# Designing a minibinder against a ClbS/DfsB family protein

The target is a bacterial four-helix bundle protein of the ClbS/DfsB family.

Target sequence: MSRPTTKLKLINLAKENYDKLNLIIFNLIEDGASLSFDFSKDNKNKESHWKRDKNLKDVLIHLYEWHQLLLNWVNFNQKNEKISFIPAPYNWRTYSEMNVMFCKKHENTKLEEAQELLNSSHYDVLSLLEIFTEDELFSKGFFNWISNNTLGSYFISATSSHYDWAIKKLKAHQKVVKFTQKRK

Starting binder: MEELIRALLFFSEKAMYRQLRRYVKKIAARRGLGEEEEERMYRELAAELERRRGEMERRRRRRRR

Backbone model:
Amino acid sequence: MSRPTTKLKLINLAKENYDKLNLIIFNLIEDGASLSFDFSKDNKNKESHWKRDKNLKDVLIHLYEWHQLLLNWVNFNQKNEKISFIPAPYNWRTYSEMNVMFCKKHENTKLEEAQELLNSSHYDVLSLLEIFTEDELFSKGFFNWISNNTLGSYFISATSSHYDWAIKKLKAHQKVVKFTQKRK
Amino acid sequence: MEELIRALLFFSEKAMYRQLRRYVKKIAARRGLGEEEEERMYRELAAELERRRGEMERRRRRRRR
């Protein structure tokens, strides 16, 4: 899927992929499928997040926490309180450790709460997105606190692209459930 | 049913009603409901979803404040 290059397309794709994510969750619940993952038989998906995320709740928390990174980063930098996108003590070399910390932070968070957190942060991100112009979102170097990228790219990464990542993981889970259990 | 009805609240509004219609159609087929009974079920659940969505939006606004 091509990345959006206008504000309207960015908003629409974020909304569309969020609905697609919720549809696959609805189908998992409707089918009585396990919401705990077992990717141990998967030879193709070797990135660490396939082992990190143990269940649906972990995926939703991951999306939520990256929304919070974006919201904090934009809000602080807009007030001239300069912070990095990946917060200390983490950085772009070590952010996988941050993601593990997010899982630990929320180990007792229930799925219902995670759904509410993500739903709230999804709308917070869309509301923040609305205040920026086309140039602010898509002109490289418009903001001095963004290097070698556009603000729009960060919004895309936190919404439509990240939702697509979650959808792909949940589809992989659907295949595992199908192959390991009899059909209803 | 309660778990699935709750899951519908996280869709966008148009998608929520579209998915409710699909879900009710499946239920009606499975239970052998006629068109009148199916439509009544849809309208009752739609009204309940509208109410819950309003409550959810109010809670979201309070958390931001």
């Amino acid at each position: 899927m091509s990345r959006p290059t206008t504000k309207l397309k960015l908003i629409n794709l974020a909304k569309e992929n969020y609905d697609k994510l919720n549809l696959i969750i609805f189908n998992l619940i409707e089918d009585g499928a396990s919401l705990s993952f077992d990717f141990s038989k998967d030879n193709k998906n070797k990135e660490s997040h396939w082992k990190r995320d143990k269940n649906l709740k972990d995926v939703l928390i991951h999306l939520y926490e990256w929304h919070q990174l974006l919201l904090n980063w934009v809000n602080f930098n807009q007030k001239n309180e300069k912070i990095s996108f990946i917060p200390a003590p983490y950085n772009w070399r070590t952010y996988s450790e941050m993601n593990v910390m997010f899982c630990k932070k929320h180990e007792n968070t229930k799925l219902e709460e995670a759904q509410e957190l993500l739903n709230s942060s999804h709308y917070d991100v869309l509301s923040l997105l609305e205040i920026f112009t086309e140039d602010e979102l898509f002109s490289k170097g418009f903001f001095n606190w963004i290097s070698n990228n556009t603000l729009g790219s960060y919004f895309i990464s936190a919404t439509s692209s990240h939702y697509d990542w979650a959808i792909k993981k949940l589809k992989a889970h659907q295949k595992v459930v199908k192959f390991t259990q009899k059909r209803k | 049913m309660e778990e699935l009805i709750r899951a519908l609240l996280f869709f966008s509004e148009k998608a929520m009603y579209r998915q409710l219609r699909r879900y009710v159609k499946k239920i009606a087929a499975r239970r052998g409901l006629g068109e009148e009974e199916e439509e009544r079920m849809y309208r009752e659940l739609a009204a309940e979803l509208e109410r819950r969505r309003g409550e959810m939006e109010r809670r979201r606004r309070r958390r931001r404040r």

All structures and binding changes described here were predicted by computer, and none was measured experimentally.

## The first helix and its neighbours

Round 1 combined F10Y and S12Y. The binder's Phe10, in helix 1, packed against target Gln115, Glu116 and Asn119 and made a backbone hydrogen bond to Asn22, while Ser12, in the following loop, hydrogen-bonded to target Asp19. The pair ranked far worse, and the starting design remained the current lead. The model could not place the variant reliably. A bulky ring may have disrupted the serine's close polar fit, but the mutations were not separated here.

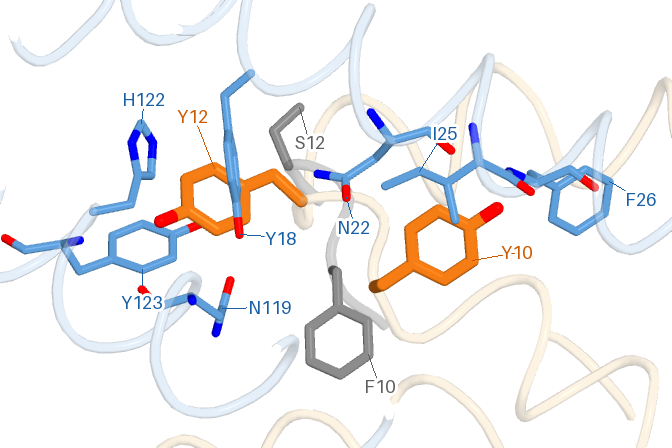
F10Y and S12Y overlaid on the starting pose near target Asn22, Phe26 and Asn119, with old side chains gray, new ones orange and target residues blue. Dashes in these pictures mark polar contacts in a single prediction; some don't hold up in repeat predictions, and the text doesn't count them.

Round 2 introduced L4M and Q19T. Binder Leu4 lay against target Phe26, Ile29 and Glu30, and Gln19, in helix 2, only grazed target Leu23. Together the mutations were predicted to strengthen binding, and the variant became the current lead. Met4 kept the leucine's partners, Thr19 settled against target Phe26, and binder Tyr23 gained contact with target Glu30. Closer packing around the target's aromatic ring was a plausible cause.

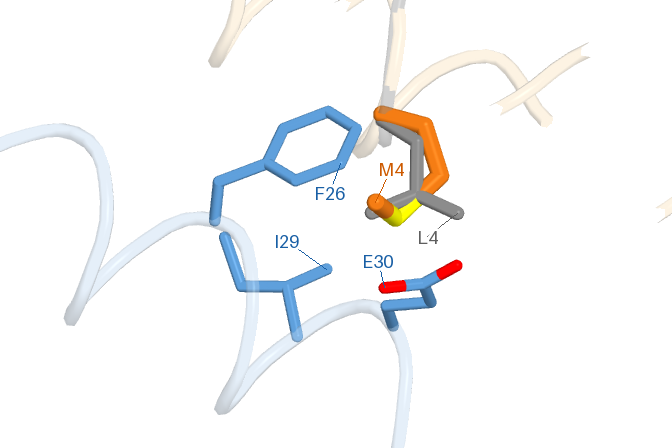
L4M beside target Phe26, Ile29 and Glu30.

Round 3 tested R53D in helix 3, where the binder's arginine brushed target Tyr123. It ranked worse and was dropped. Asp53 made no lasting contact with the target. So marginal a loss explained little, although aspartate favors helices less than arginine does and may have been repelled by this acidic target surface.

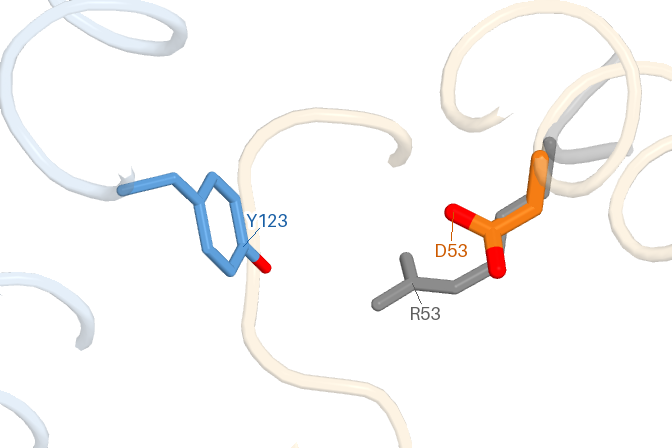
R53D near target Tyr123.

Round 4 paired F10L, at the ring resting on target Gln115, Glu116 and Asn119, with R60E, at a helix 3 arginine resting on target Tyr123. By the model, this variant was far less likely to bind, and it was discarded. No dependable pose emerged. Glu60 would have brought negative charge near target Asp124, though the smaller side chain at position 10 could also have contributed.

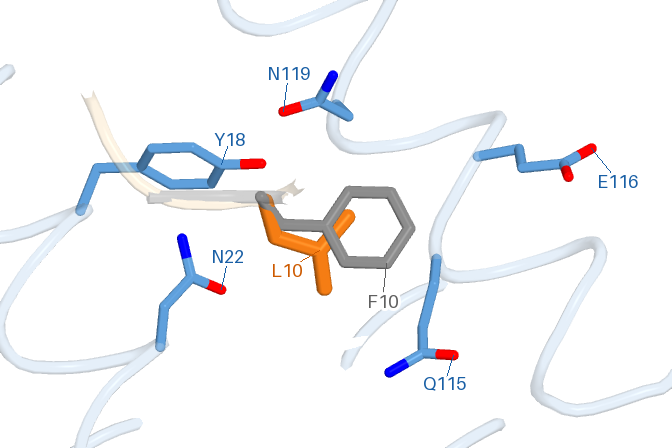
F10L among target Asn22, Gln115, Glu116 and Asn119.

## The binder's helices around target Phe26

In round 5, Y23F removed the hydroxyl from a helix 2 tyrosine that packed against target Phe26 and Glu30. Predicted binding was essentially unchanged, so the current lead kept its tyrosine. Phe23 retained both partners, suggesting that the ring did the useful work.

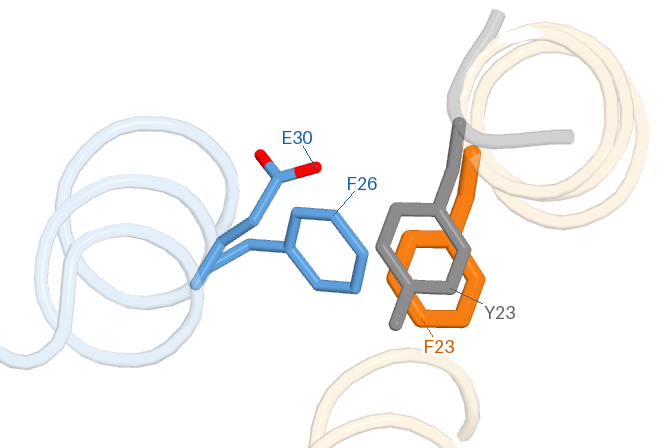
Y23F alongside target Phe26 and Glu30.

Round 6 made A7V in helix 1, where alanine only just reached target Phe26 and Ile29. The mutation was predicted to stabilize the complex and was carried forward. Val7 packed properly against target Phe26, its extra methyl groups probably filling space that alanine had left open.

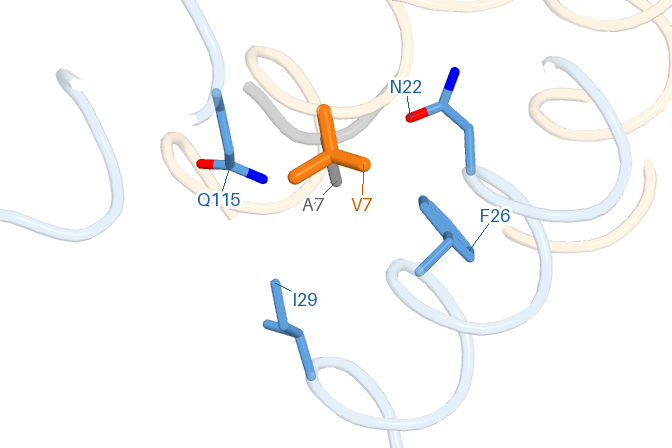
A7V near target Phe26 and Ile29.

Round 7 tried Y17L, at a helix 2 position with no persistent target contact. The variant ranked far better and took over as the current lead. Leu17 made no persistent contact either, so the interface did not explain the gain. Leucine is a good helix former and may have helped the binder hold its shape.

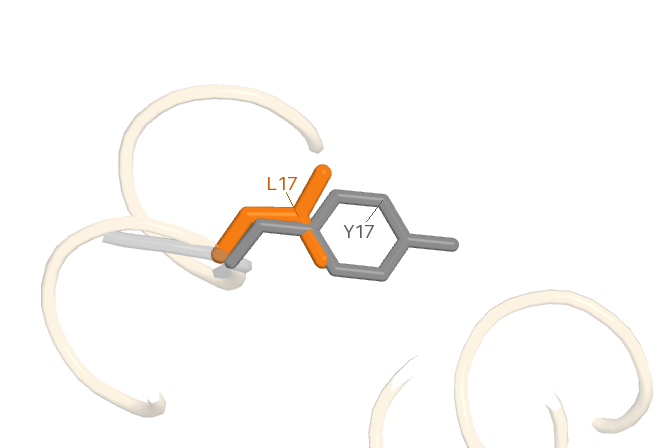
Y17L, with no target residue close enough to be drawn.

## The first helix, the loop and the acidic patch

Round 8 combined M4L and F10Y. Binder Met4 covered target Phe26, Ile29 and Glu30, while Phe10 met target Asn22, Gln115, Glu116 and Asn119. The ranking hardly moved, and neither mutation was kept. Leu4 matched the methionine's contacts, and Tyr10 preserved all the phenylalanine's partners except Glu116. Both sites seemed to accept a similar side chain.

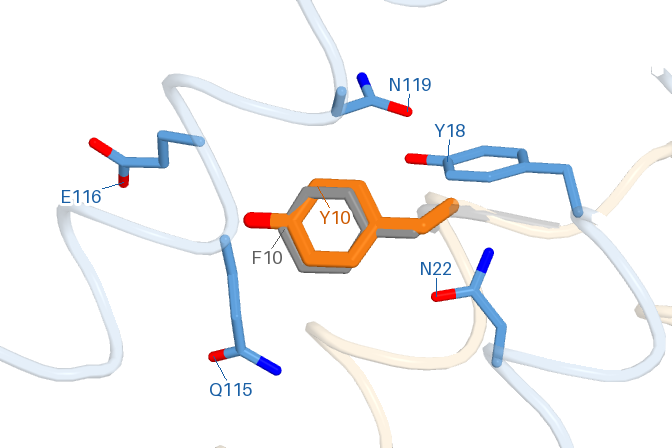
F10Y with target Asn22, Gln115, Glu116 and Asn119.

Round 9 brought F11I together with Y23R. The binder's loop residue Phe11 packed against target Asn22, Leu23 and Phe26, and Tyr23 against target Phe26 and Glu30. The model predicted much weaker binding, and the current lead stood. Ile11 touched target Asp19, Asn22 and Leu23, and Arg23 formed a salt bridge with target Glu30, but both lost Phe26. Neighbouring contacts shifted too, with binder Ala15 leaving target Asp19. The salt bridge apparently could not make up for stripping aromatic rings away from target Phe26.

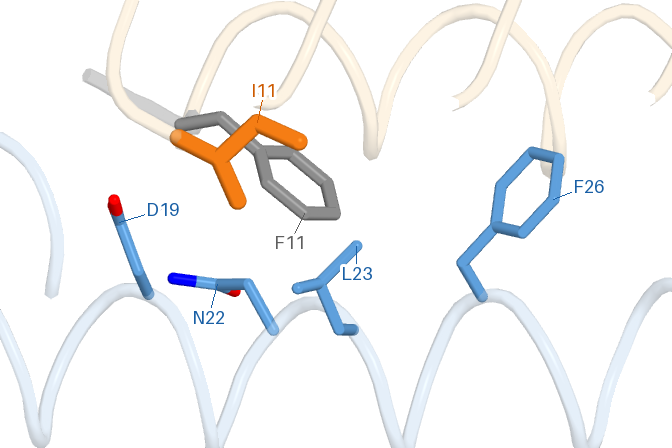
F11I beside target Asp19, Asn22, Leu23 and Phe26.

The mutations in round 10 were R6E and R60F. Binder Arg6 formed a salt bridge with target Glu112 and a hydrogen bond with Gln115, while Arg60 leaned on target Tyr123. Predicted to destabilize the complex severely, the pair was rejected. Phe60 kept target Tyr123 and added Ser120, whereas Glu6 put a negative charge close to target Glu112. That repulsion was the likelier cause, although neither mutation was tested alone.

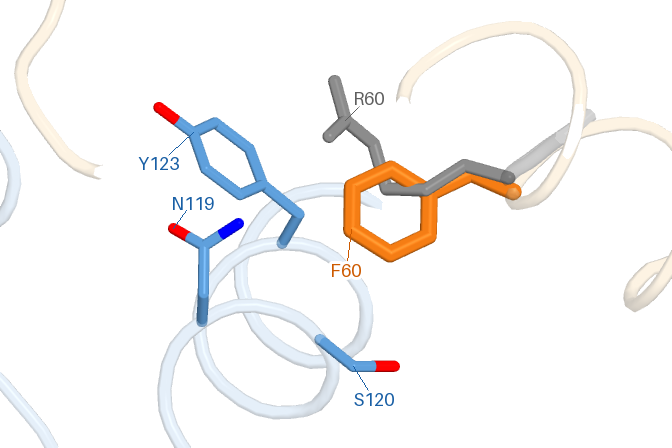
R60F near target Asn119, Ser120 and Tyr123.

Round 11 combined M4L, at the methionine on target Phe26, Ile29 and Glu30, with F11Y, at the ring on target Asn22, Leu23 and Phe26. It ranked far worse and was set aside. Leu4 again kept its partners. Tyr11 hydrogen-bonded to the target backbone at Asn22 and Leu23 but lost Phe26. Since M4L had been tolerated in round 8, suspicion fell on the tyrosine, whose hydroxyl may have drawn the ring out of its nonpolar seat.

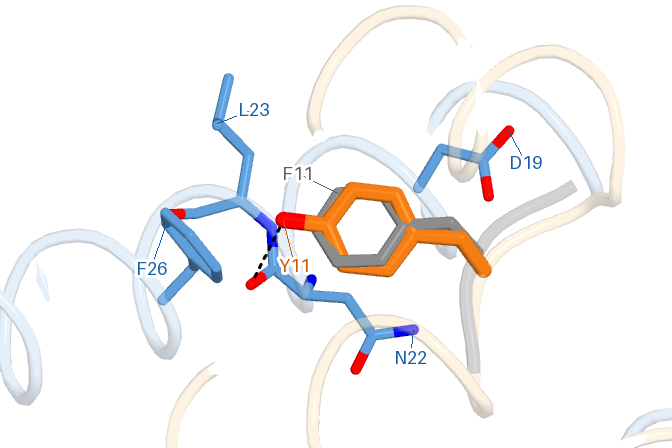
F11Y beside target Asp19, Asn22, Leu23 and Phe26.

Round 12 joined F10L to M56R. Binder Phe10 sat against target Gln115, Glu116 and Asn119, and Met56, in helix 3, made only glancing contact with Asn119. The variant was about as likely to bind as the current lead, by the model, and was not adopted. Leu10 lost target Glu116 but made backbone hydrogen bonds to Asn22 and Asn119. Arg56 gained a salt bridge to target Glu116 and a hydrogen bond to Asn119. Either both mutations were neutral or they offset each other. The result cast some suspicion on R60E in round 4, though that round used an earlier lead.

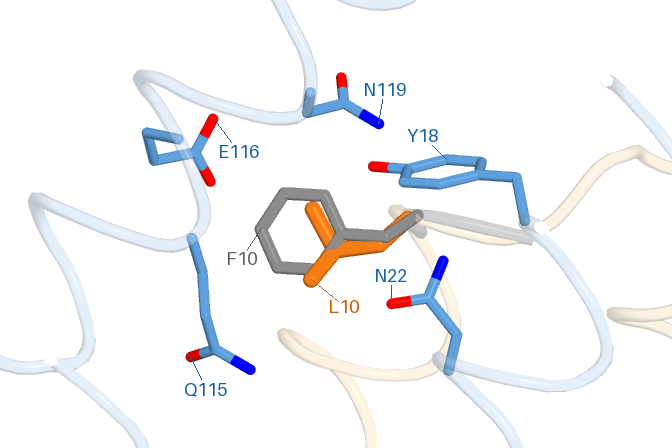
F10L near target Tyr18, Asn22, Gln115, Glu116 and Asn119.

Round 13 replaced binder arginines through R6Y and R22Y. Arg6 engaged target Glu112 and Gln115, and Arg22, in helix 2, hydrogen-bonded to target Asn27. Binding was predicted to weaken sharply, so the current lead was retained. The variant's placement was too uncertain to interpret. Tyrosine could not have supplied the salt bridge to target Glu112, but the share of each mutation remained unknown.

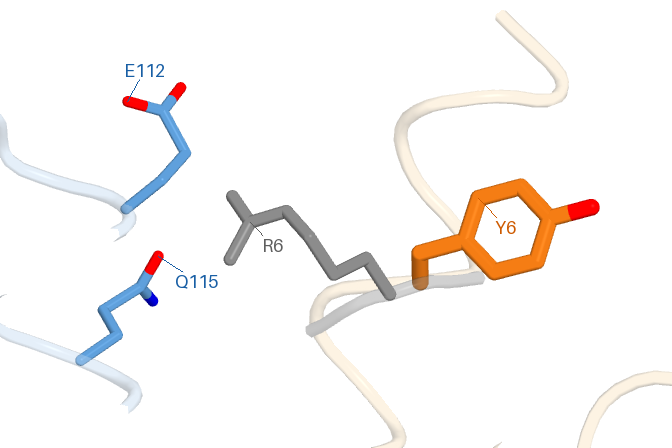
R6Y near target Glu112 and Gln115.

Round 14 tested F10V with R60L, changing the binder's ring on target Gln115, Glu116 and Asn119 and its arginine on target Tyr123. The pair ranked about level with the current lead and was not carried forward. Val10 touched only target Asn22 and Asn119, without the backbone hydrogen bond, and binder Phe11 lost target Phe26. Leu60 packed against target Ser120 and Tyr123, which perhaps compensated. Losing Phe11's contact with target Phe26 was thus not always costly, so it probably did not fully explain round 11.

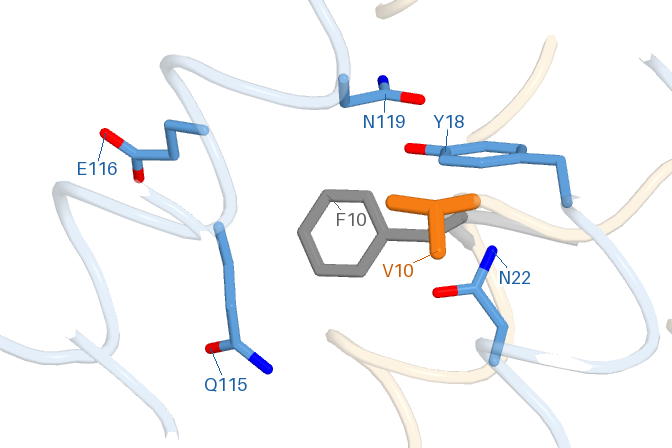
F10V among target Asn22, Gln115, Glu116 and Asn119.

Round 15 isolated F10Y, at the same ring over target Gln115, Glu116 and Asn119. No appreciable change in binding was predicted, and phenylalanine stayed. Tyr10 lost target Glu116 but kept the other partners and the backbone hydrogen bond to Asn22. This tolerance pointed toward S12Y as the problem in round 1, albeit in a different background. Alongside round 8, it also suggested that M4L was neutral, making Q19T the likelier source of the gain in round 2.

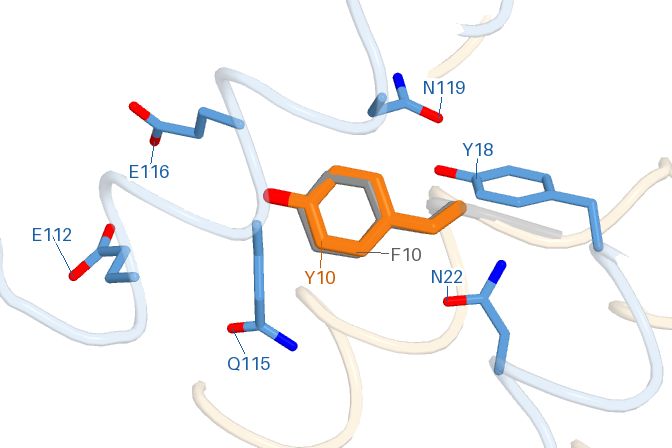
F10Y near target Asn22, Glu112, Gln115, Glu116 and Asn119.

## Side chains facing target Phe26 and Glu112

Round 16 made T19W, where the binder's threonine packed against target Phe26. The model judged it less likely to bind, and it was dropped. Trp19 lay against target Leu23 instead, and binder Tyr23 lost target Glu30, while Phe11 and Arg60 picked up target Asp19 and Ser120, respectively. Like the original glutamine, tryptophan missed Phe26, suggesting that a compact side chain fitted best here.

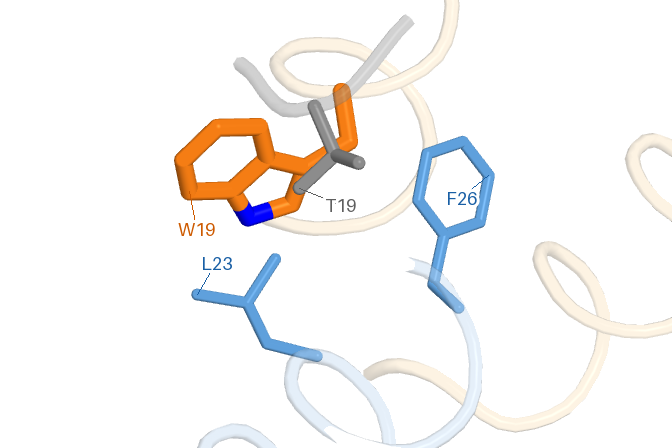
T19W beside target Leu23 and Phe26.

Round 17 tried M4K, at the methionine spanning target Phe26, Ile29 and Glu30. It was predicted to destabilize the complex and was not kept. Lys4 held target Ile29 and Glu30 but lost Phe26, and binder Arg6 lost its salt bridge to target Glu112. Despite the nearby glutamate, this site appeared to prefer a nonpolar chain such as methionine or leucine.

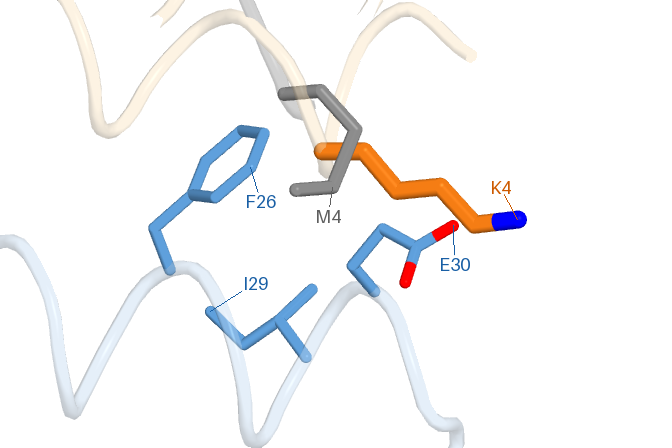
M4K against target Phe26, Ile29 and Glu30.

In round 18, R6A shortened the binder arginine that bridged to target Glu112 and hydrogen-bonded to Gln115. The variant ranked worse, leaving the current lead in place. Ala6 had no stable target contact. This single mutation supported a real role for the arginine, consistent with the poorer rankings of the pairs containing Glu6 or Tyr6.

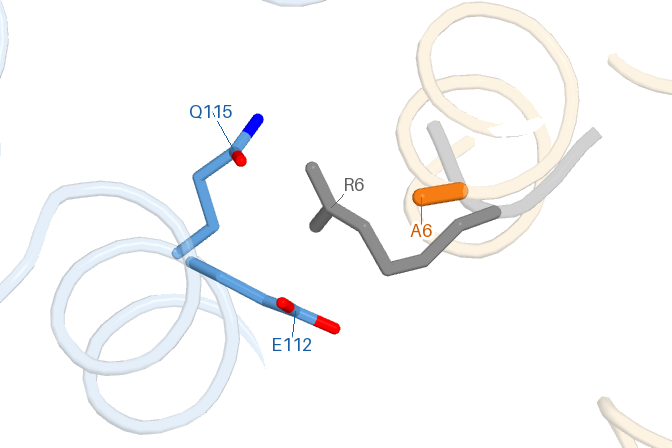
R6A near target Glu112 and Gln115.

## What the target wants from a binder

The best design was the lead from round 7, carrying L4M, A7V, Y17L and Q19T. It ranked far better than the start and had a confidently predicted interface.

Final binder: MEEMIRVLLFFSEKAMLRTLRRYVKKIAARRGLGEEEEERMYRELAAELERRRGEMERRRRRRRR

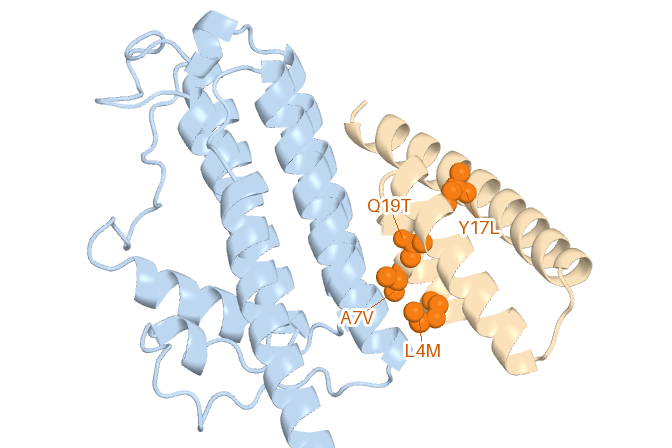
The whole final complex, with the target pale blue, the binder pale orange and side chains that differ from the start as orange spheres.

The predictions favored close, largely nonpolar packing around target Phe26. On the binder, that meant methionine or leucine at position 4, valine at 7, phenylalanine at 11, compact threonine at 19 and an aromatic ring at 23, with the untested Leu8 alongside. Lysine at 4 and tryptophan at 19 were disfavored, as were paired mutations that replaced Phe11.

Around this patch, the model favored Arg6 facing target Glu112, and probably a small polar Ser12 facing target Asp19. Binder Arg22, Lys26 and Arg64 met target Asn27, Glu30 and Asp124, respectively, but were never tested individually. Every variant that added an acidic residue, at binder position 6, 53 or 60, ranked worse.

Binder position 10 was more permissive, accepting tyrosine alone and leucine or valine in certain pairs. Extra hydrogen bonds or salt bridges did not guarantee better predicted binding. The largest single gain came from Leu17, which made no steady target contact, so the predictions also favored attention to the binder's own helices.